Antibody variants against an EthD family reductase

The target was an EthD family reductase from bacteria, with this sequence: MSGGKDMFKVSVMYPNVDGARFDYDYYRTSHMNLVREHLGEFGLVKTEVEKGVSGGGEAPAPYIGIGTLYFDSADGYDRGIVRWGSVLRADIPNFTNVSPIRQISEILG

The starting antibody Fv, numbered sequentially along each chain, was: VH: QVQLVQSGAEVKKPGASVKVSCKASGYTFTNSLIHWVRQAPGQGLEWMGYIYVKFKETKYNEKFRGKATMTSDTSASTAYMELSSLRSDDTAVYYCARFYPDDNDPDYWGQGTTVTVSS VL: DIVMTQSPSTLSASVGDRVTITCKASQDVNFFLAWYQQKPGKAPKLLISDTKKLQSGVPSRFSGSGSGTEFTLTISSLQPDDFATYFCQQYFVWPLTFGQGTKLEIK

In silico complex, binder last:
Amino acid sequence: MSGGKDMFKVSVMYPNVDGARFDYDYYRTSHMNLVREHLGEFGLVKTEVEKGVSGGGEAPAPYIGIGTLYFDSADGYDRGIVRWGSVLRADIPNFTNVSPIRQISEILG
Amino acid sequence: QVQLVQSGAEVKKPGASVKVSCKASGYTFTNSLIHWVRQAPGQGLEWMGYIYVKFKETKYNEKFRGKATMTSDTSASTAYMELSSLRSDDTAVYYCARFYPDDNDPDYWGQGTTVTVSS
Amino acid sequence: DIVMTQSPSTLSASVGDRVTITCKASQDVNFFLAWYQQKPGKAPKLLISDTKKLQSGVPSRFSGSGSGTEFTLTISSLQPDDFATYFCQQYFVWPLTFGQGTKLEIK
């Protein structure tokens, strides 16, 4: 994936807030299957799911969960969300009640 | 900074059509959705639909199917909404907007275009 | 379509008051709820997204709460600049729908 091809990632970070519900098994299986099914045609290469452990030392994890989507283009995520966002959005209540923070990044190394 | 500047007020007779423009500046126009929202006098807001500028893909509120046509001209960084077969109950202020509230992006609204339909 | 119903329709209050406006959705919208402020002759302005995310430049006296079908906008200490109409809006499913509005009048 490196070596002359620009790669981008979307970090979908779910804040660790009071009353948070997060179904990790559903998220990593059913939701990510839905993501791959619909966003694959827009250059989605890989997905990762992370469960928050800590913020370092005794600090609580700032995020209870993080989904990472890897794209081979700068606009793949936005295009996919315009086309399929309503389908993906409708699935969110099945795994969480937490509003995520998103960042699209170019991978530099 | 991001600006959406709409065309001026229009006075039309029933049966006519009107085309409202929304000129964008300060961002990459092709990567955006332009939404259209109307507000009849003394009333609330109604979402009419959007155009995804890059692919010219539209989504309409069913209420406005056949009434509104949304288009864009990428070379002019301008979105358009045409209303056909105007009736007096089409009298409203029409806004274009770049927004989607589930993201952290700030919203941007045009100043509104008043369309008055009277005999 | 998801019907958004606000209460009250009109609210009169004094500077310094705590003001609460409620919004009820006809179906569960999870956290996909926004609040807008609109002053006469102006376009709406987004105050709060995702139920409680305060937008940049919006004073901290504004806050949102709720989930599912019932939501509130609170102004903790009303200021003269807060005289406006307020709308809730769901963006869980298409079409996007707005509440009918709450006009906040300062006594």

All structures and effects on binding described here were predicted by a model, and none was measured in a laboratory.

Round 1. Heavy D103F + light F92I far outperformed the starting design in silico and became the reference, carrying both swaps forward. Heavy Asp103 had only grazed target Arg102, and Phe103 found no steady partner. Light Ile92 kept the old backbone hydrogen bond to target Arg89 and the packing against Arg89, Ala90 and Pro93. Light Asn30 and Trp94 gained hydrogen bonds to target Thr96 and Ser86, respectively, while heavy Tyr100 lost one to target Arg89. These contacts did not fully explain so large a gain.

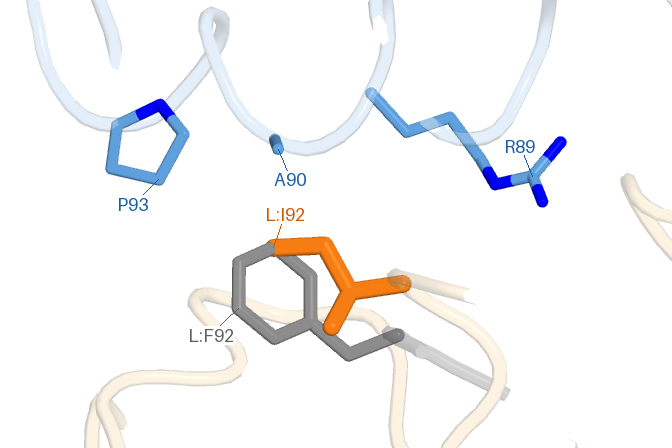
Light F92I, with the old side chain in gray, the new one in orange, and target Arg89, Ala90 and Pro93 in blue. Here and below, any dashes link polar atoms that lie close in one sampled model; the text counts only contacts that most of the models share.

Round 2. Light N30T + D50H gave a poorer predicted binder than the reference. Light Thr30 still lay against target Pro93 but lacked the asparagine's hydrogen bond to the Thr96 backbone. Light His50 merely brushed target Ser99, to which aspartate had hydrogen-bonded. Both bonds probably depended on the reach and geometry of the original side chains.

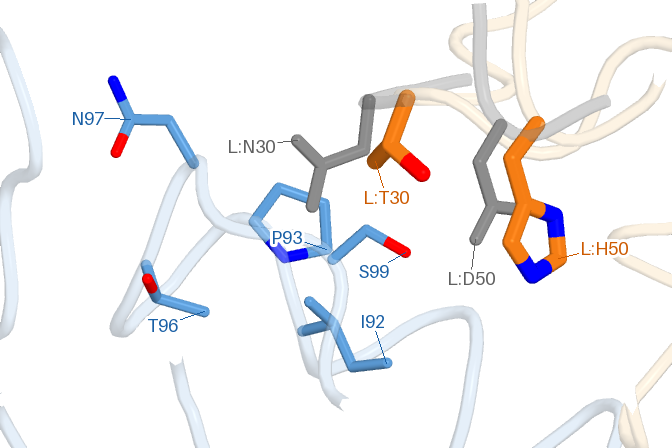
Light N30T + D50H beside target Ile92, Pro93, Thr96, Asn97 and Ser99.

Round 3. With heavy E57D + light Y91R, predicted binding was about unchanged, and the reference stood. The shorter acid at heavy 57 traded a salt bridge with target Arg79 for one with Arg83. Light 91 still bonded to target Arg89 through its backbone, which may explain why it accepted such a different side chain.

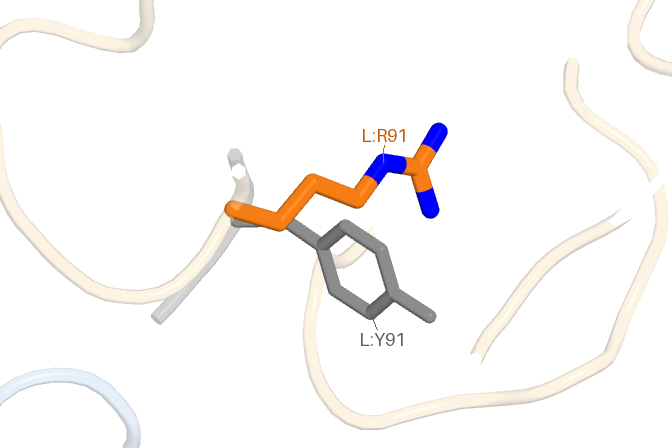
Light Y91R, with no target residue near enough to be drawn.

Round 4. Heavy Y50L + light I92V roughly matched the reference in silico and was not kept. Heavy Leu50 still touched target Val82 but had no hydroxyl to bond with its backbone. The smaller light Val92 held on to target Arg89 while giving up Ala90 and Pro93. New contacts from heavy Tyr52 and Phe55 to target Asp75 may have offset these and other losses.

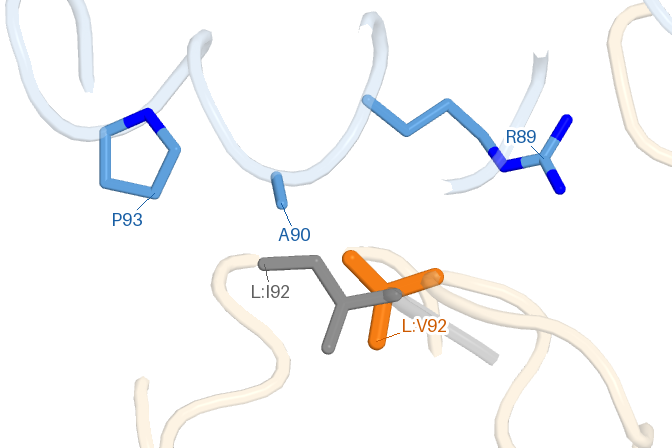
Light I92V beside target Arg89, Ala90 and Pro93.

Round 5. Heavy Y50H + light N30R was predicted to diminish binding greatly. The antibody took a different pose, in which heavy His50 engaged target Arg83 instead of Val82. Light Arg30 left target Pro93 and Thr96 and only skimmed target Ser30 and Leu34. A long, charged side chain may have been a poor fit for the asparagine's site, although either swap could have moved the antibody.

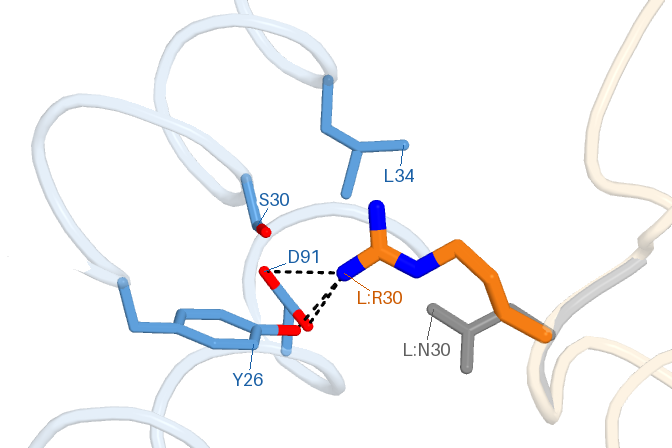
Light N30R near target Tyr26, Ser30, Leu34 and Asp91, with the old binder laid onto the new pose.

Round 6. The modelled interaction got weaker with light F32L + W94Y. As the pose shifted, light Leu32 met target Ser86, whereas the phenylalanine ring had covered target Arg89 and Ile92. Light Tyr94 exchanged the tryptophan's contacts with target Ser86 for Val82 and Arg83. A flat ring can lie along an arginine side chain, and leucine may have been unable to take over that role.

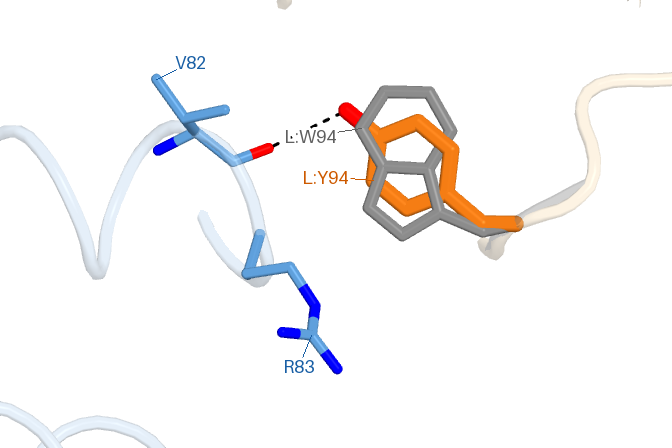
Light W94Y near target Val82 and Arg83, with the old binder superposed on the new pose.

Round 7. Heavy Y100N + light I92E underperformed severely in silico. Heavy Tyr100 had been in faint contact with target Ile81 and Val82, and light Ile92 had rested on target Arg89, Ala90 and Pro93. The variant could not be placed reliably, so its contacts offered no explanation. A charge beside nonpolar alanine and proline was one plausible cost.

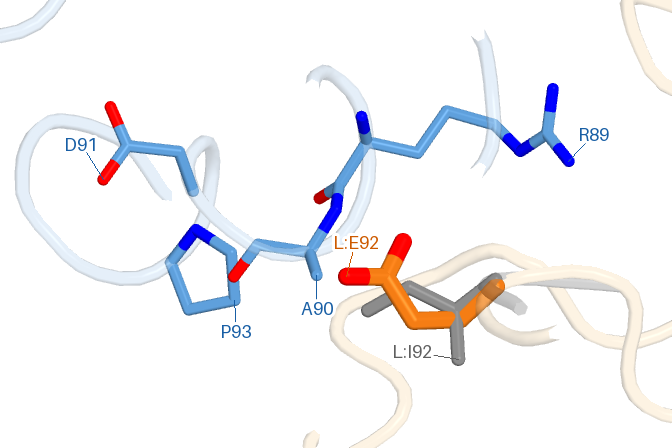
Light I92E, laid onto the earlier design's pose, near target Arg89, Ala90, Asp91 and Pro93.

Round 8. Light N30F + I92L made a much poorer predicted binder. Light Phe30 kept contact with target Pro93, but its ring could not hydrogen-bond to Thr96. Light Leu92 no longer reached target Pro93, light Trp94 lost target Ser86, and light Phe32 lost target Ile92. Added bulk at one position and altered branching at the other may have unsettled both loops.

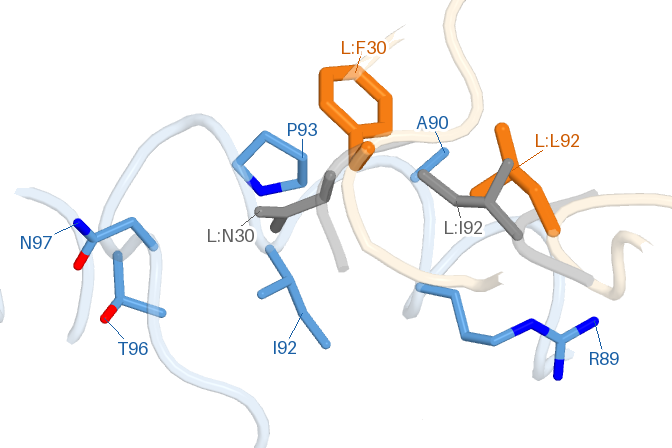
Light N30F + I92L with target Arg89, Ala90, Ile92, Pro93, Thr96 and Asn97.

Round 9. Light D50Y + W94R was predicted to diminish binding. Light Tyr50 touched target Ser99 without the aspartate's hydrogen bond, while light Arg94 hydrogen-bonded to target Ser86 without the tryptophan's packing. Heavy Tyr50 also lost target Val82, and new heavy-chain contacts with target Arg79 and Arg83 apparently did not compensate.

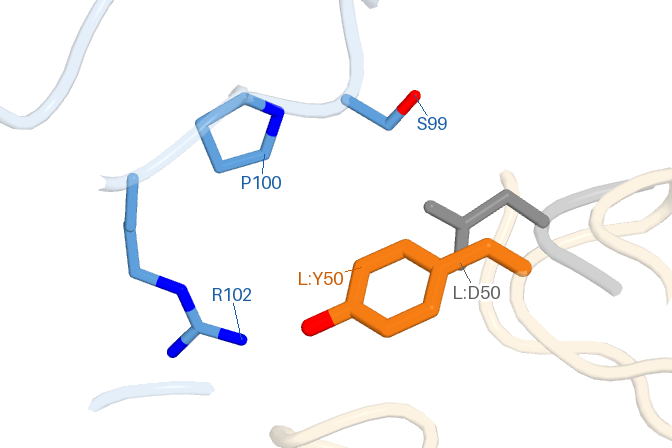
Light D50Y beside target Ser99, Pro100 and Arg102.

Round 10. Heavy Y50I + Y52Q left the modelled interaction about as strong as before, and the reference was retained. Heavy Tyr50 had engaged target Val82, and heavy Tyr52 both Arg79 and Val82, yet their replacements scarcely reached Val82. Neither ring seemed essential, perhaps because heavy Phe55, Glu57 and Asp102 picked up contacts.

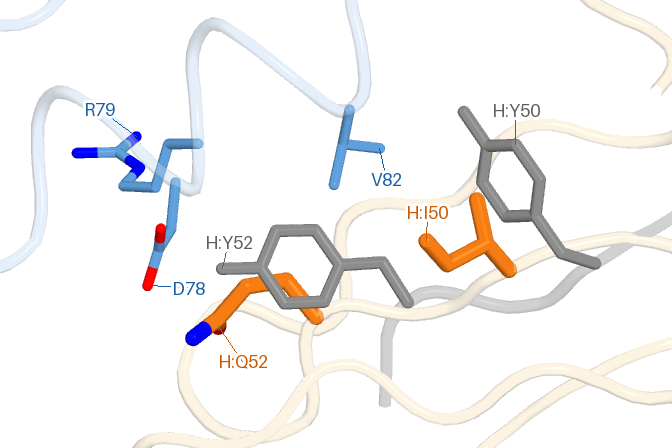
Heavy Y50I + Y52Q with target Asp78, Arg79 and Val82.

Round 11. With heavy Y100N + light F32L, the modelled interaction got much weaker. Heavy Asn100 lost even the tyrosine's faint contacts. The pose shifted, and light Leu32 again left target Arg89 and Ile92, this time for Ser86 and Ala90. The drop exceeded that of round 6, hinting that heavy Tyr100 mattered more than its contacts implied, though it was never swapped alone.

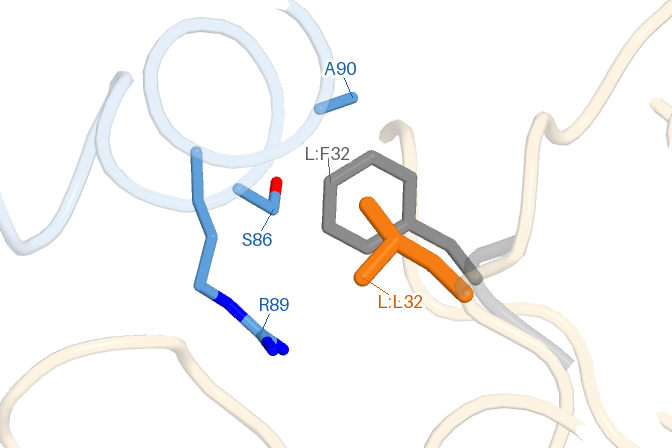
Light F32L near target Ser86, Arg89 and Ala90, with the old binder laid onto the new pose.

Round 12. Light D50M + I92Q underperformed the reference in silico. Light Met50 preserved the packing against target Ser99 but not the hydrogen bond. Light Gln92 only grazed target Arg89, Ala90 and Pro93 and lost the backbone bond to Arg89. The pair had probably removed polarity where it was useful and added it where a nonpolar group fitted better.

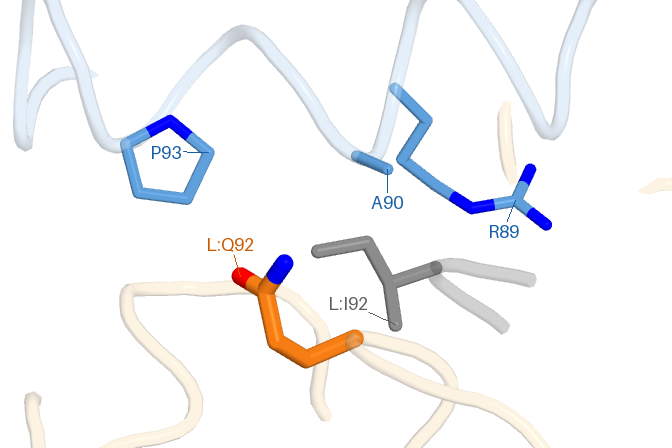
Light I92Q beside target Arg89, Ala90 and Pro93.

Round 13. Heavy Y52Q + light F32Q was a far poorer predicted binder, and no dependable pose emerged. Because heavy Y52Q had been tolerated in round 10, the likelier cause was removal of the light Phe32 ring from target Arg89 and Ile92.

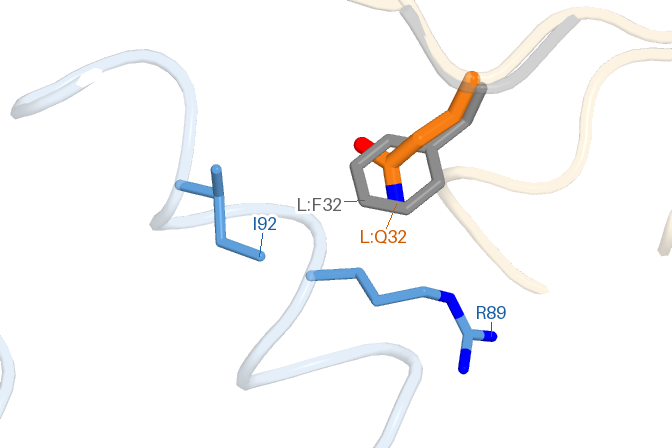
Light F32Q, placed on the earlier design's pose, near target Arg89 and Ile92.

Round 14. Light I92F + W94F was predicted to boost binding, and both swaps passed into the new reference. Light Phe92, the starting residue, lay against target Ala90 and Pro93 without the isoleucine's contacts to Arg89. Light Phe94 still touched target Ser86 but lost the backbone hydrogen bond. Heavy Tyr50 left target Val82, while heavy Tyr52 and Phe55 closed against target Arg83, with which heavy Glu57 formed a salt bridge. This rearrangement may have outweighed the lost bonds.

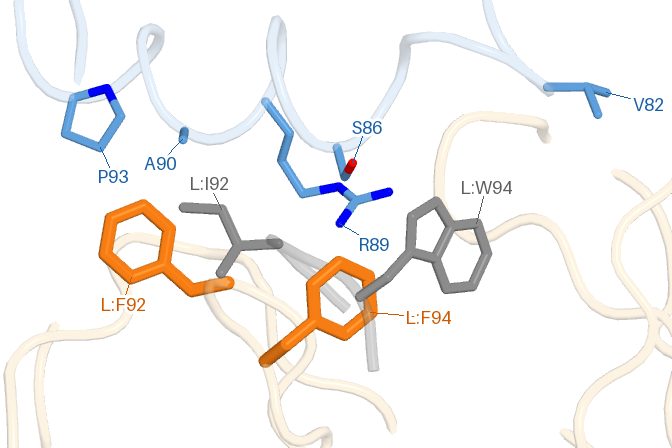
Light I92F + W94F with target Val82, Ser86, Arg89, Ala90 and Pro93.

Round 15. Light F31L + D50Q greatly underperformed the new reference in silico. Light Phe31 had spanned target Ile92, Asn97, Val98 and Ser99, and light Asp50 had hydrogen-bonded to that serine. Neither replacement held a lasting contact and the pose shifted, suggesting that the original pair anchored the antibody on this target loop.

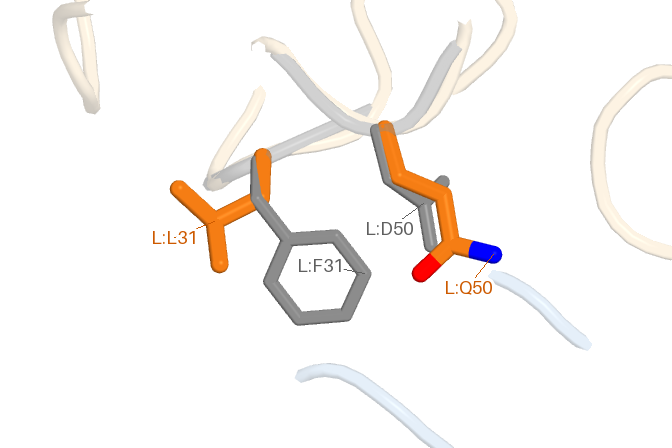
Light F31L + D50Q, with the old binder laid onto the new pose and no target residue close enough to be drawn.

Round 16. Heavy S32F + F103Y weakened the modelled interaction. Heavy Phe32 pressed against target Val82, which serine had hardly reached. Heavy Tyr103 kept target Ile81 but exchanged Asp78 and Val82, both contacted by Phe103 in this reference, for Arg89. Heavy Asp102 also lost target Ile81. The extra hydroxyl or crowding by the new ring may have disturbed this nonpolar patch.

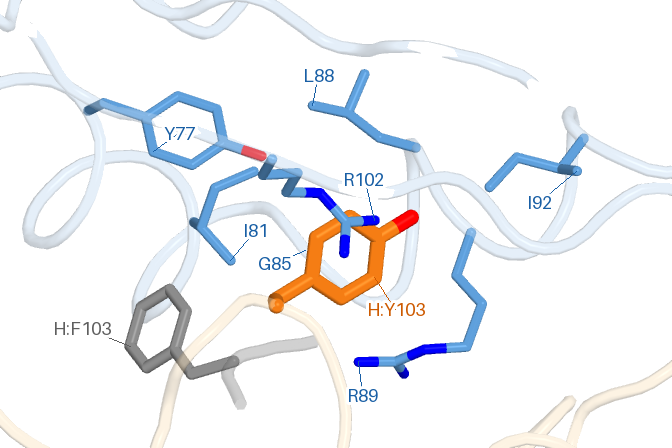
Heavy F103Y among target Tyr77, Ile81, Gly85, Leu88, Arg89, Ile92 and Arg102.

The best design overall came from round 14. It was a far better predicted binder than the start, had a confidently modelled interface, and differed from the start only by heavy D103F + light W94F.

Its sequence was: VH: QVQLVQSGAEVKKPGASVKVSCKASGYTFTNSLIHWVRQAPGQGLEWMGYIYVKFKETKYNEKFRGKATMTSDTSASTAYMELSSLRSDDTAVYYCARFYPDFNDPDYWGQGTTVTVSS VL: DIVMTQSPSTLSASVGDRVTITCKASQDVNFFLAWYQQKPGKAPKLLISDTKKLQSGVPSRFSGSGSGTEFTLTISSLQPDDFATYFCQQYFVFPLTFGQGTKLEIK

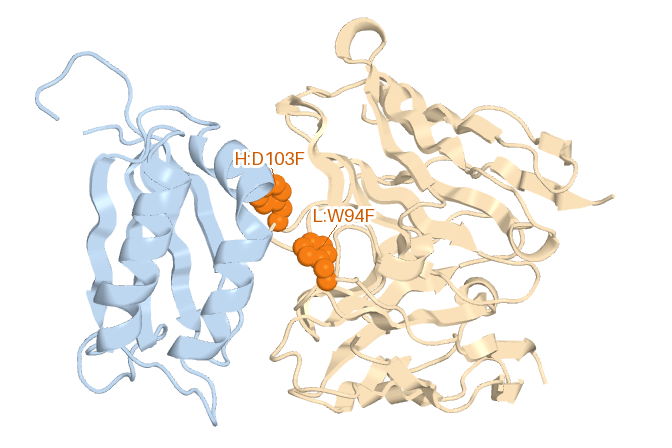
The whole final complex, with the target in pale blue, the binder in pale orange, and side chains that differ from the start as orange spheres.

Because swaps came in pairs, the preferences at single positions remained inferences. On the light chain, the predictions favored phenylalanine at 31 and 32, covering the target from Arg89 to Ser99, supported by the short polar Asn30 and Asp50 bonding to target Thr96 and Ser99. Light Lys53, never varied, bonded to the same loop, and the backbone of light 91 held target Arg89. Light 92 did best with a nonpolar side chain of suitable shape against target Ala90 and Pro93, particularly phenylalanine paired with light Phe94 on target Ser86.

On the heavy chain, the predictions favored Phe103 and Tyr100 at the patch around target Ile81 and Val82, with an acid at 57 near target Arg83. Heavy 50 and 52 tolerated some smaller replacements. The predictions disfavored variants that removed the rings at light 31, light 32 or heavy 100, put glutamate or glutamine at light 92, or gave up the hydrogen bonds of light Asn30 and Asp50.